Mutational analysis of a nanobody designed against a Laribacter DUF2442 domain protein

The nanobody covers a face of the Laribacter DUF2442 domain containing protein built mainly from β-strands. Leucine and isoleucine side chains form a hydrophobic patch there, bordered by serine, threonine, histidine and arginines. All structures are computed models of the complex, and all binding outcomes are predictions drawn from them, not measurements.

Target: MTARLTQVLPLHGQRMIVGFDNGISATLWLSRVTAGMQEDFSALADPALFRSATVSDNQVVWSNGLKLSGEQLYAHARGQH

Starting nanobody: DVQLVESGGGLVQAGGSLRLSCAASGFTFSKYEMYWGRQAPGKGREWVSGIDPKSKYPAYASSVKGRFTISRDNAKNTLYLQMNNLKPEDTALYYCVKLKSNEEDYYPDPFQKAYWGQGTQVTVSS

Predicted starting complex, target first:
Amino acid sequence: MTARLTQVLPLHGQRMIVGFDNGISATLWLSRVTAGMQEDFSALADPALFRSATVSDNQVVWSNGLKLSGEQLYAHARGQH
Amino acid sequence: DVQLVESGGGLVQAGGSLRLSCAASGFTFSKYEMYWGRQAPGKGREWVSGIDPKSKYPAYASSVKGRFTISRDNAKNTLYLQMNNLKPEDTALYYCVKLKSNEEDYYPDPFQKAYWGQGTQVTVSS
């Protein structure tokens, strides 16, 4: 069962807290979530860009157009990746 | 024992300001990331803001960014939230939050692995 993303708090060290509409929340490392993806997330090393994270349409979206799906993030929050 | 005591809530008109405080004891405050959470009537708890031990990297939920400012005074073991341009949707019980484990954990459930205070009520009228 998958819940929908409701919050993201970008933290220092390229970590973020994500929250879901079923009350689940987790602290995630960007490097672990993006491991094995073909997209290049290296631009997010810039703290100002990383802090631009918002939730849109069940995704975390950064101002440069990079995004991560809520389904992928939920799997990581549950420890199921 | 970890204790977190929030204060500074109240009734305020939309557009107004409040400053919340959280007095912390029972742990080495200066070593921990600290957070504010809130719970609006009929809704689940949500994160509002967080701050690292040295105040170099404040974090905000997008709904409050630009209006709220988190800060801490490690000498006084106190966490603050300055809330400006308050809106009716900011009405909630506001909690000071300390995670039970260190910030390095990969995926702990912060709601179940955190200490939450009793909360301070903020009510914003239109």

Numbering is sequential along each chain rather than by an antibody scheme. All mutations are in the nanobody's binding loops: CDR1 (positions 33 and 35), CDR2 (50–59) and CDR3 (103–114). Each mutant is made from and compared with the baseline, the best design so far.

(1) Gly50Arg, Tyr57Phe, Glu103Tyr and Pro110Gly together are predicted to be severely damaging. No reliable complex emerges. Gly50 lies beside target Leu9, where a long, charged arginine may not fit, and glycine gives up the packing of Pro110 against target Ser25 and Ala26.

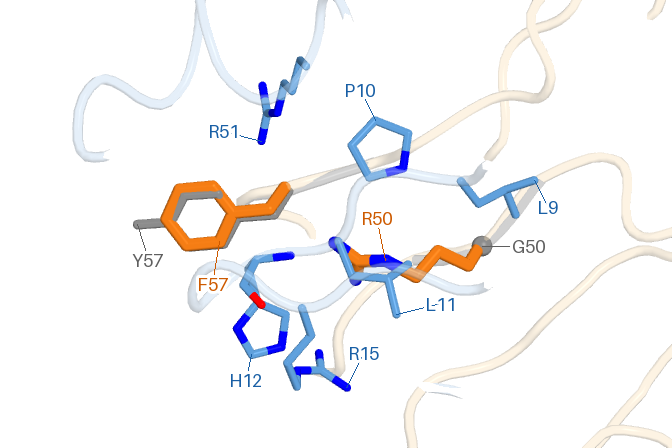
Tyr57Phe and Gly50Arg overlaid on the baseline pose near target Leu9, His12 and Arg51, with old side chains gray, new ones orange and target residues blue. Each close-up shows one of several predicted models, with close polar atoms joined by dashes; the description keeps to bonds found in a majority of the models.

(2) With Glu103Gly, Tyr106Ile and Pro108Gly, predicted binding is stronger. Whereas Tyr106 rested on target Arg32, Ile106 contacts target Ile17 and Ser25 and forms a main-chain hydrogen bond with target Thr27. Gly108 makes another with target Ser25, which is notable because proline has no amide hydrogen to donate. CDR3 appears to pair with the target strand, and this mutant becomes the baseline.

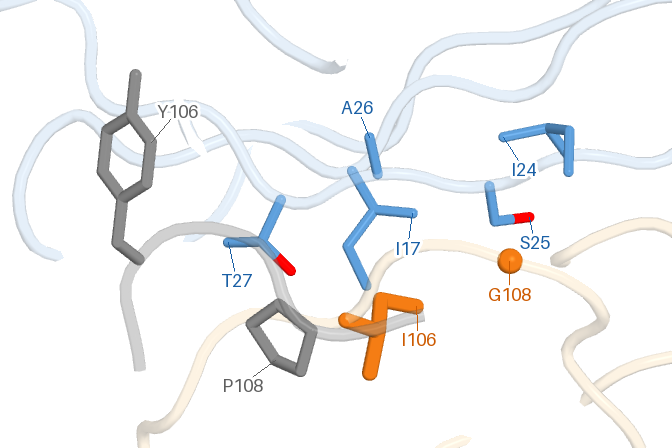
Tyr106Ile and Pro108Gly beside target Ile17, Ser25 and Thr27, with the old binder overlaid on the new pose.

(3) The Pro58Leu, Gly103Tyr, Tyr107Arg mutant is predicted to bind more weakly. Tyr107 lay against target Ala77 and Arg78, but arginine finds no lasting partner, and Ile106 loses its backbone pairing with target Thr27. Positions 58 and 103 remain peripheral.

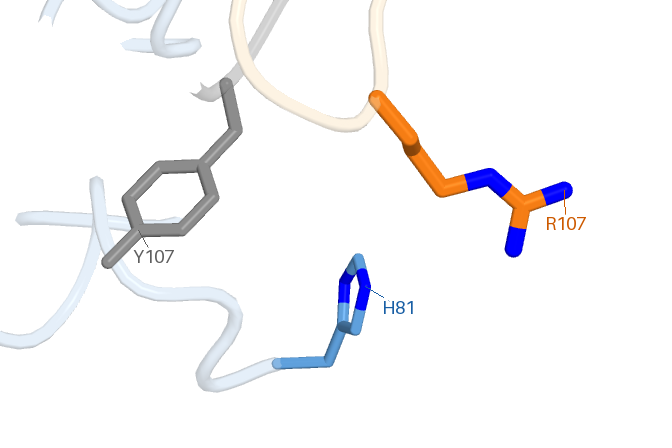
Tyr107Arg near target His81, with the old binder overlaid on the new pose.

(4) Combining Glu33Gln, Tyr57Gly, Asp105Ala and Tyr107Leu scores far below the baseline and yields no dependable pose. Neutral glutamine cannot keep the salt bridge from Glu33 to target Arg15, and glycine removes the ring that covered target His12. Either loss could contribute.

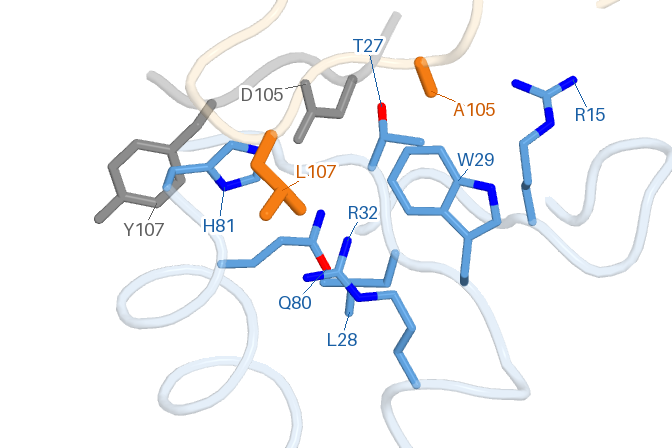
Tyr107Leu and Asp105Ala overlaid on the baseline pose near target Thr27, Trp29 and His81.

(5) Tyr35Asn, Asp52Leu, Asp105Glu and Tyr107His make predicted binding much weaker, leaving the pose uncertain. Tyr35 covered target Leu9 and Ile17, a nonpolar surface that probably suits a small amide poorly, although the four effects cannot be separated.

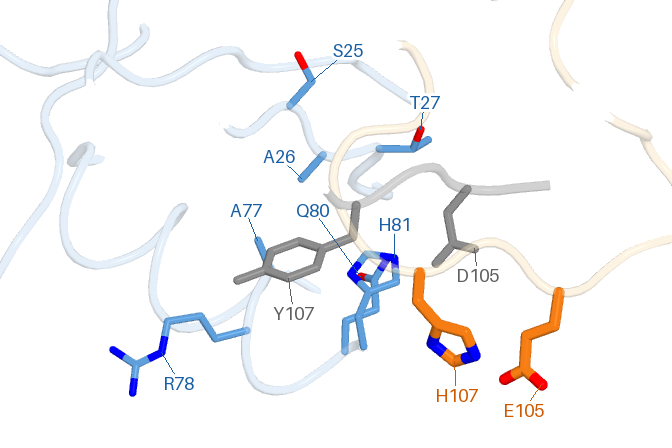
Tyr107His and Asp105Glu overlaid on the baseline pose near target Thr27, Ala77 and Arg78.

(6) The set Tyr35Asn, Tyr107Leu, Gly108Ser and Pro110Ile is predicted to be highly damaging. Again the complex cannot be modelled with confidence. The ring at position 35 is lost, and the other changes fall in the CDR3 segment that meets target Ser25 and Ala77.

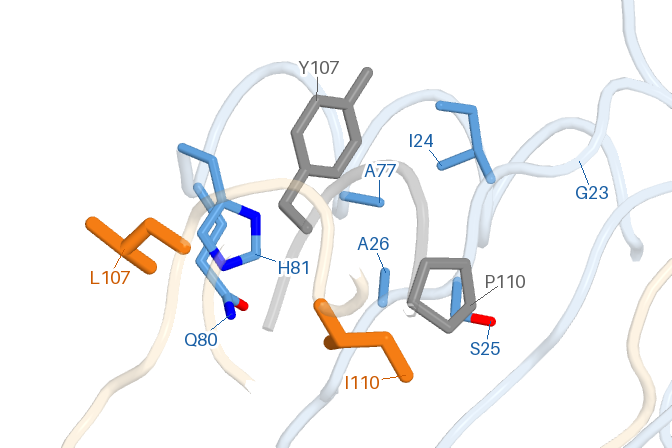
Tyr107Leu and Pro110Ile overlaid on the baseline pose near target Ser25 and Ala77.

(7) The modelled interaction gets weaker with Tyr35Trp, Asp52Ser, Tyr57Phe and Gly103Gln. Trp35 keeps target Ile17 but exchanges target Leu9 for Leu11, while nanobody Ala59 loses both leucines. The larger ring may disturb the packing around it. Phe57 still contacts target His12.

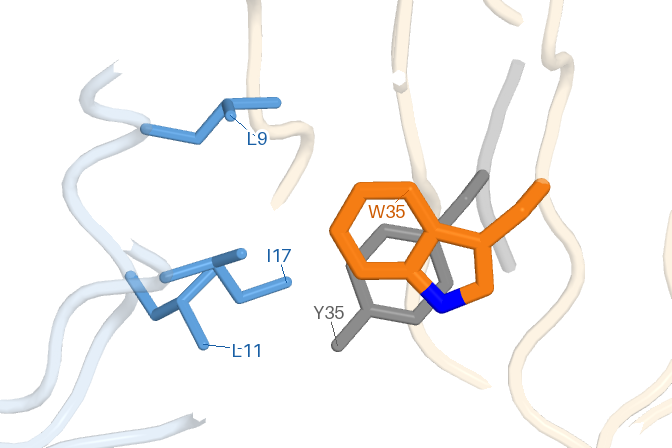
Tyr35Trp among target Leu9, Leu11 and Ile17.

(8) Tyr57Ser, Ala59Tyr and Asp105His give a mutant that scores far below the baseline, with no trustworthy pose. Ala59 sat against target Leu9 and Leu11, where tyrosine may be too bulky, and serine offers target His12 much less surface than Tyr57 did.

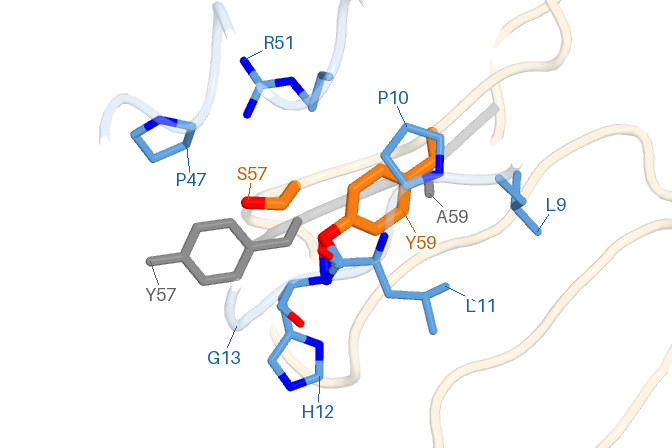
Ala59Tyr and Tyr57Ser near target Leu9, Leu11 and His12.

(9) Predicted binding is weaker for Gly103Asp, Tyr107Pro, Asp109Asn and Ala114Ser. Position 107 moves from target Ala77 and Arg78 to Gln80, and Asn109 reaches target His81. Ile106 no longer pairs with the backbone of target Thr27, perhaps because the adjacent proline constrains the loop.

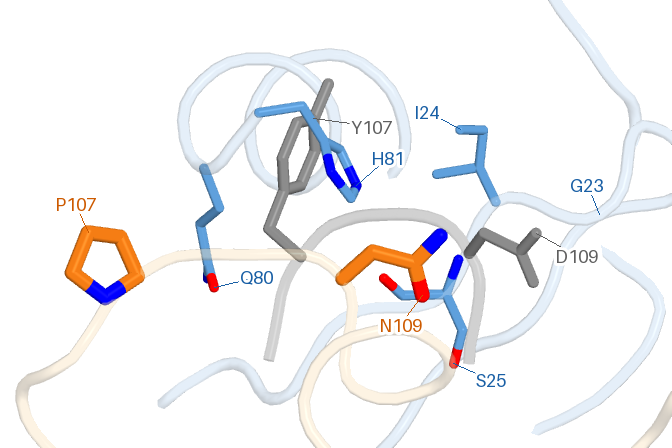
Tyr107Pro and Asp109Asn near target Gln80 and His81, with the old binder overlaid on the new pose.

(10) With Tyr35Val, Tyr57Arg and Asp105His, the modelled interaction gets much weaker. Val35 retains target Ile17 but not Leu9, and His105 leaves target Thr27 and Trp29 for Ala26. Arg57 adds a hydrogen bond to target His12, but those from Lys65 to target Arg51 and between the Ile106 and target Thr27 backbones disappear.

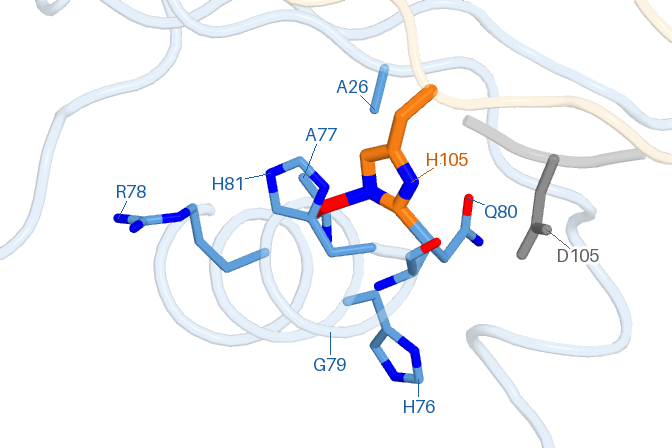
Asp105His near target Ala26, with the old binder overlaid on the new pose.

(11) The Asp105Glu, Asp109Asn, Pro110Leu mutant is predicted to bind more tightly. Asp105 touched target Thr27 and Trp29; the longer glutamate lies along target Leu28 and Trp29, hydrogen-bonds to the Trp29 backbone and forms a salt bridge with target Arg32. Leu110 extends proline's contact with target Ser25 to Ile17, Ala26 and Thr27, while position 109 stays marginal. Added reach plausibly helps at both 105 and 110, though Asp105Glu did not rescue mutant 5. All three mutations enter the baseline.

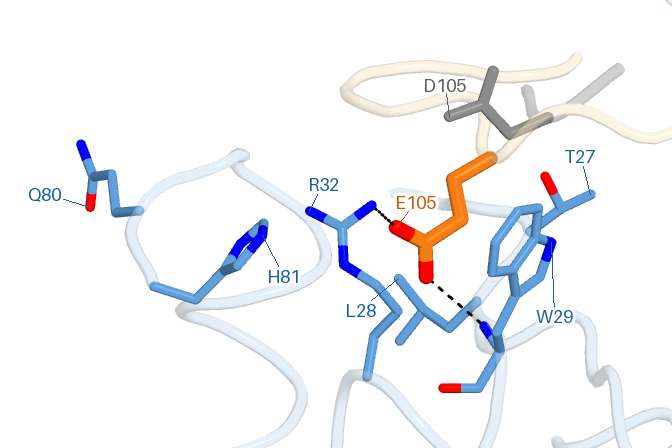
Asp105Glu beside target Leu28, Trp29 and Arg32.

(12) Ile106Tyr, Tyr107Ala and Gly108Leu are predicted to be tolerated, scoring level with the baseline, which is retained. Backbone pairing with target Thr27 passes from position 106 to Ala107, and Tyr106 turns toward target Leu28, Arg32 and His76. These new contacts may offset the lost Tyr107 packing and Gly108 hydrogen bonds.

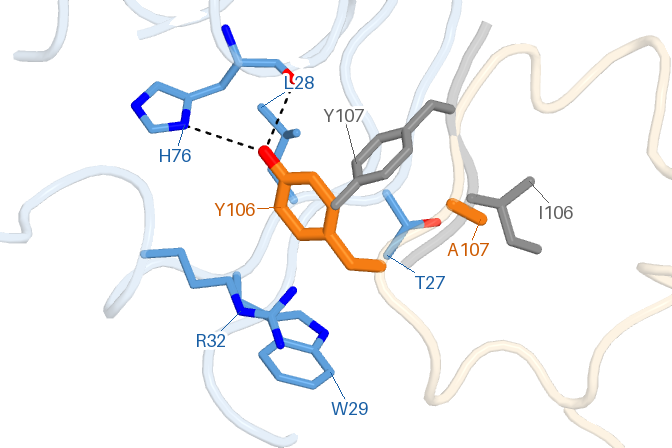
Ile106Tyr and Tyr107Ala near target Thr27, Arg32 and His76, with the old binder overlaid on the new pose.

(13) Glu33Gln, Gly108Trp and Leu110Tyr are predicted to be very damaging. Gln33 loses the salt bridge to target Arg15 and the hydrogen bond to target His12. Both new aromatics only graze the strand at target Ser25, replacing the backbone bonds of Gly108 and the broad packing of Leu110. They may be too large here.

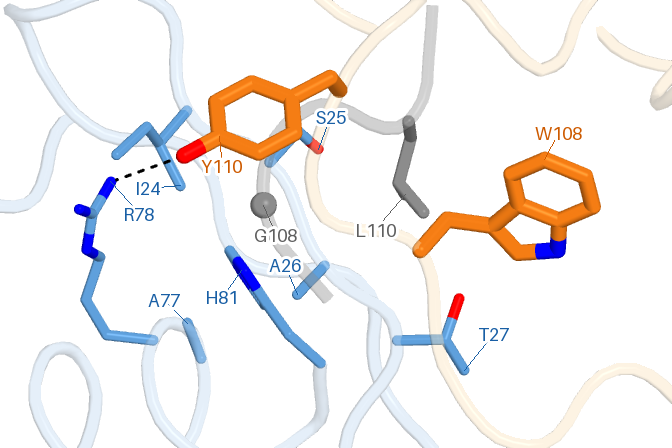
Leu110Tyr and Gly108Trp near target Ser25, Ala26 and Thr27.

(14) The mutant carrying Ala59Phe, Glu105Asn, Ile106Gln and Tyr107Met scores below the baseline. Short, neutral Asn105 keeps target Trp29 but loses the salt bridge to target Arg32, and Gln106 makes no hydrogen bonds to target Thr27. Wider contact between Phe59 and target residues 9–12 apparently does not compensate.

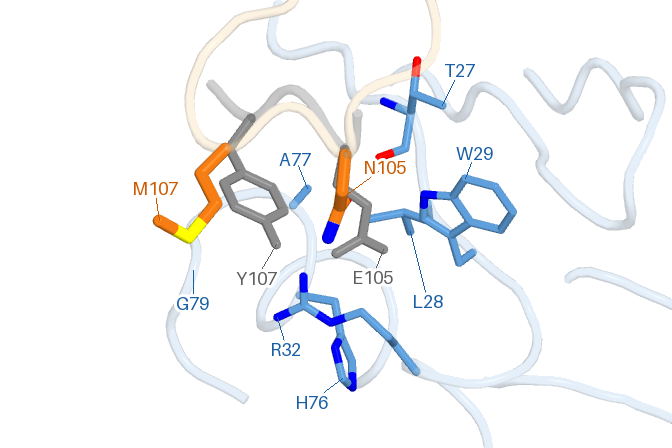
Tyr107Met and Glu105Asn near target Trp29, Arg32 and Gly79.

(15) Predicted binding is far weaker with Tyr35His, Tyr107Asp and Leu110Asp. His35 only brushes the hydrophobic patch, and Asp107 holds no contact. Asp110 hydrogen-bonds to target Ser25 and Thr27 but abandons target Ile17, suggesting that polar bonds here are a poor substitute for nonpolar packing.

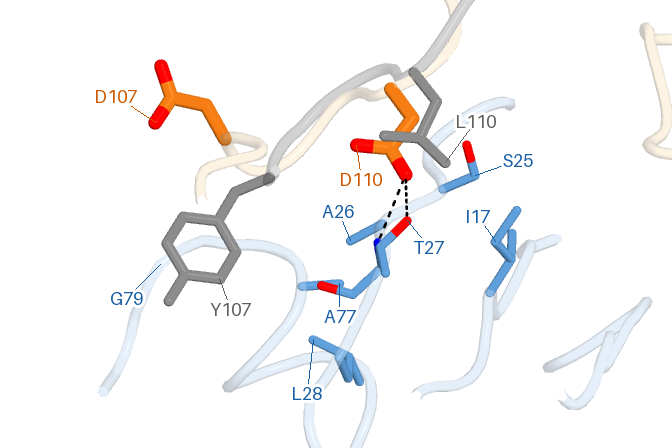
Tyr107Asp and Leu110Asp near target Ile17, Ser25, Thr27 and Gly79.

(16) Tyr57Glu, Pro58Thr and Ile106Tyr are predicted to be damaging. Glu57 keeps target His12 and gains a salt bridge to target Arg51, but loses target Pro47. Tyr106 preserves the backbone pairing with target Thr27, yet Glu104, Glu105 and Gly108 each lose a hydrogen bond, which may outweigh the new charge pair.

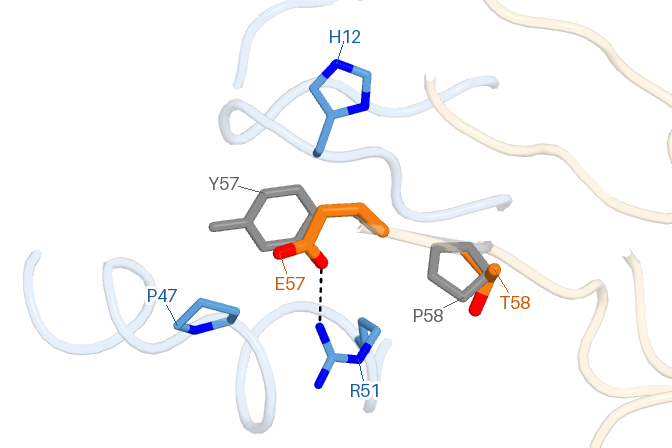
Tyr57Glu and Pro58Thr near target His12, Pro47 and Arg51.

(17) Lys54Ser, Ser55Gly, Tyr107Val and Gln112Glu are predicted to be advantageous, and this mutant becomes the baseline. Of tyrosine's target partners Leu28, Ala77, Gly79 and His81, Val107 keeps only Gly79, while Phe111 gains target Gly23. The other three positions make no lasting contact before or after, so the contacts do not explain the gain.

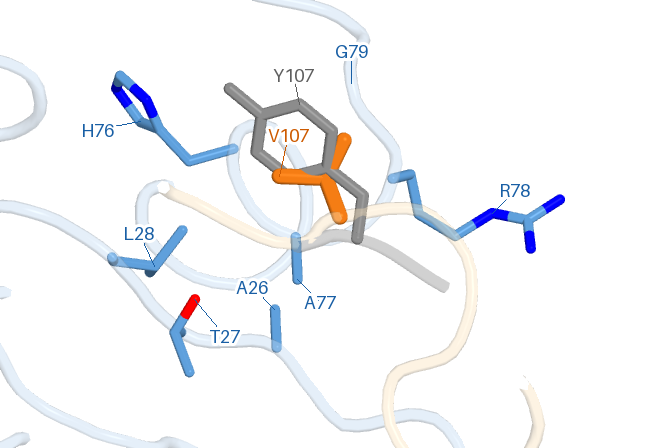
Tyr107Val near target Leu28, Ala77 and Gly79.

(18) The modelled interaction gets weaker with Tyr57Glu, Ile106Leu and Phe111Glu. Leu106 keeps both hydrogen bonds to target Thr27, and Glu57 again pairs with target Arg51. Glu111 gives up the packing of phenylalanine on target Gly23 and Ser25, a possible source of the decline.

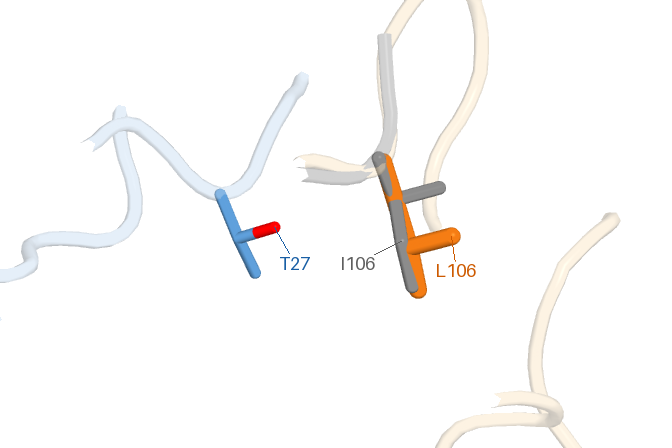
Ile106Leu beside target Thr27.

(19) Tyr57Glu, Asn109Gln and Phe111Leu yield a mutant predicted to bind more weakly. Glu57 still touches target His12 and position 109 remains marginal, but Leu111 loses contact with the target. A flat ring may suit target Gly23 and Ser25 better, although both replacements of Phe111 come with Tyr57Glu.

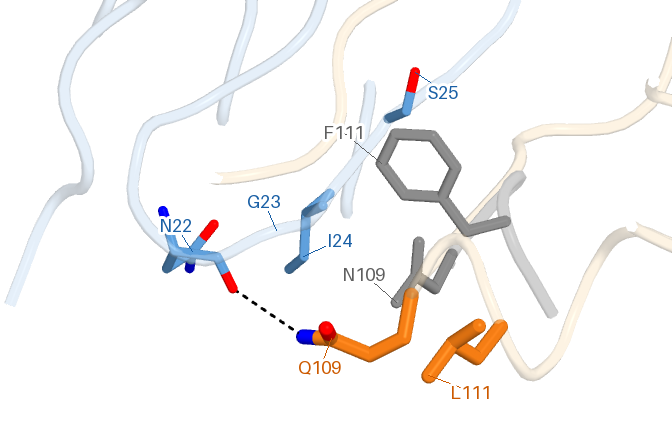
Asn109Gln and Phe111Leu near target Gly23, Ile24 and Ser25.

The best design is mutant 17, which also carries the mutations of mutants 2 and 11. It is predicted to bind much more tightly than the starting nanobody, with a confidently modelled interface.

Final nanobody: DVQLVESGGGLVQAGGSLRLSCAASGFTFSKYEMYWGRQAPGKGREWVSGIDPSGKYPAYASSVKGRFTISRDNAKNTLYLQMNNLKPEDTALYYCVKLKSNGEEIVGNLFEKAYWGQGTQVTVSS

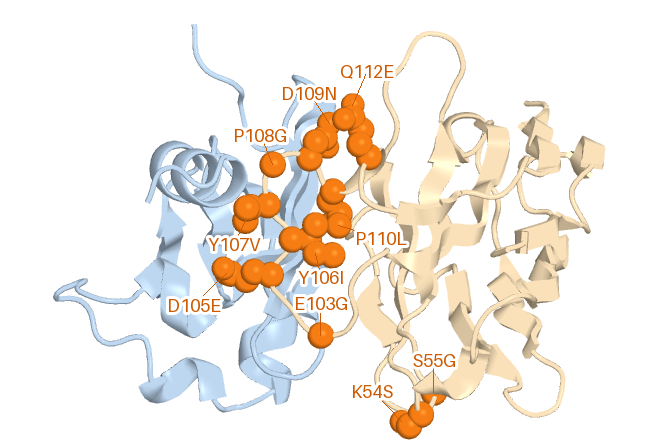
The final complex, with the target pale blue, the nanobody pale orange and side chains that differ from the start as orange spheres.

The predictions favor a CDR3 whose backbone hydrogen-bonds to the target, through positions 104 and 106 to Thr27, 110 to Ser25 and 108 to Ala77. They favor a long acidic side chain at 105 for target Arg32, leucine at 110 for target Ile17, and phenylalanine at 111 over target Gly23 and Ser25. Glycine suits 108, and 107 need not be aromatic.

Outside CDR3, they favor Glu33 opposite target Arg15, Tyr35 and framework Trp47 on the patch around target Ile17, Tyr57 against target His12, and a small Ala59 beside target Leu11. Framework Lys65 adds a hydrogen bond to the backbone of target Arg51. Changes to avoid are neutralizing Glu33 or Glu105, replacing the rings at 35, 57 or 111, placing charge at 107 or 110, and crowding 108 and 110 with aromatics. Because every mutant combines several mutations, these preferences for individual positions remain inferences.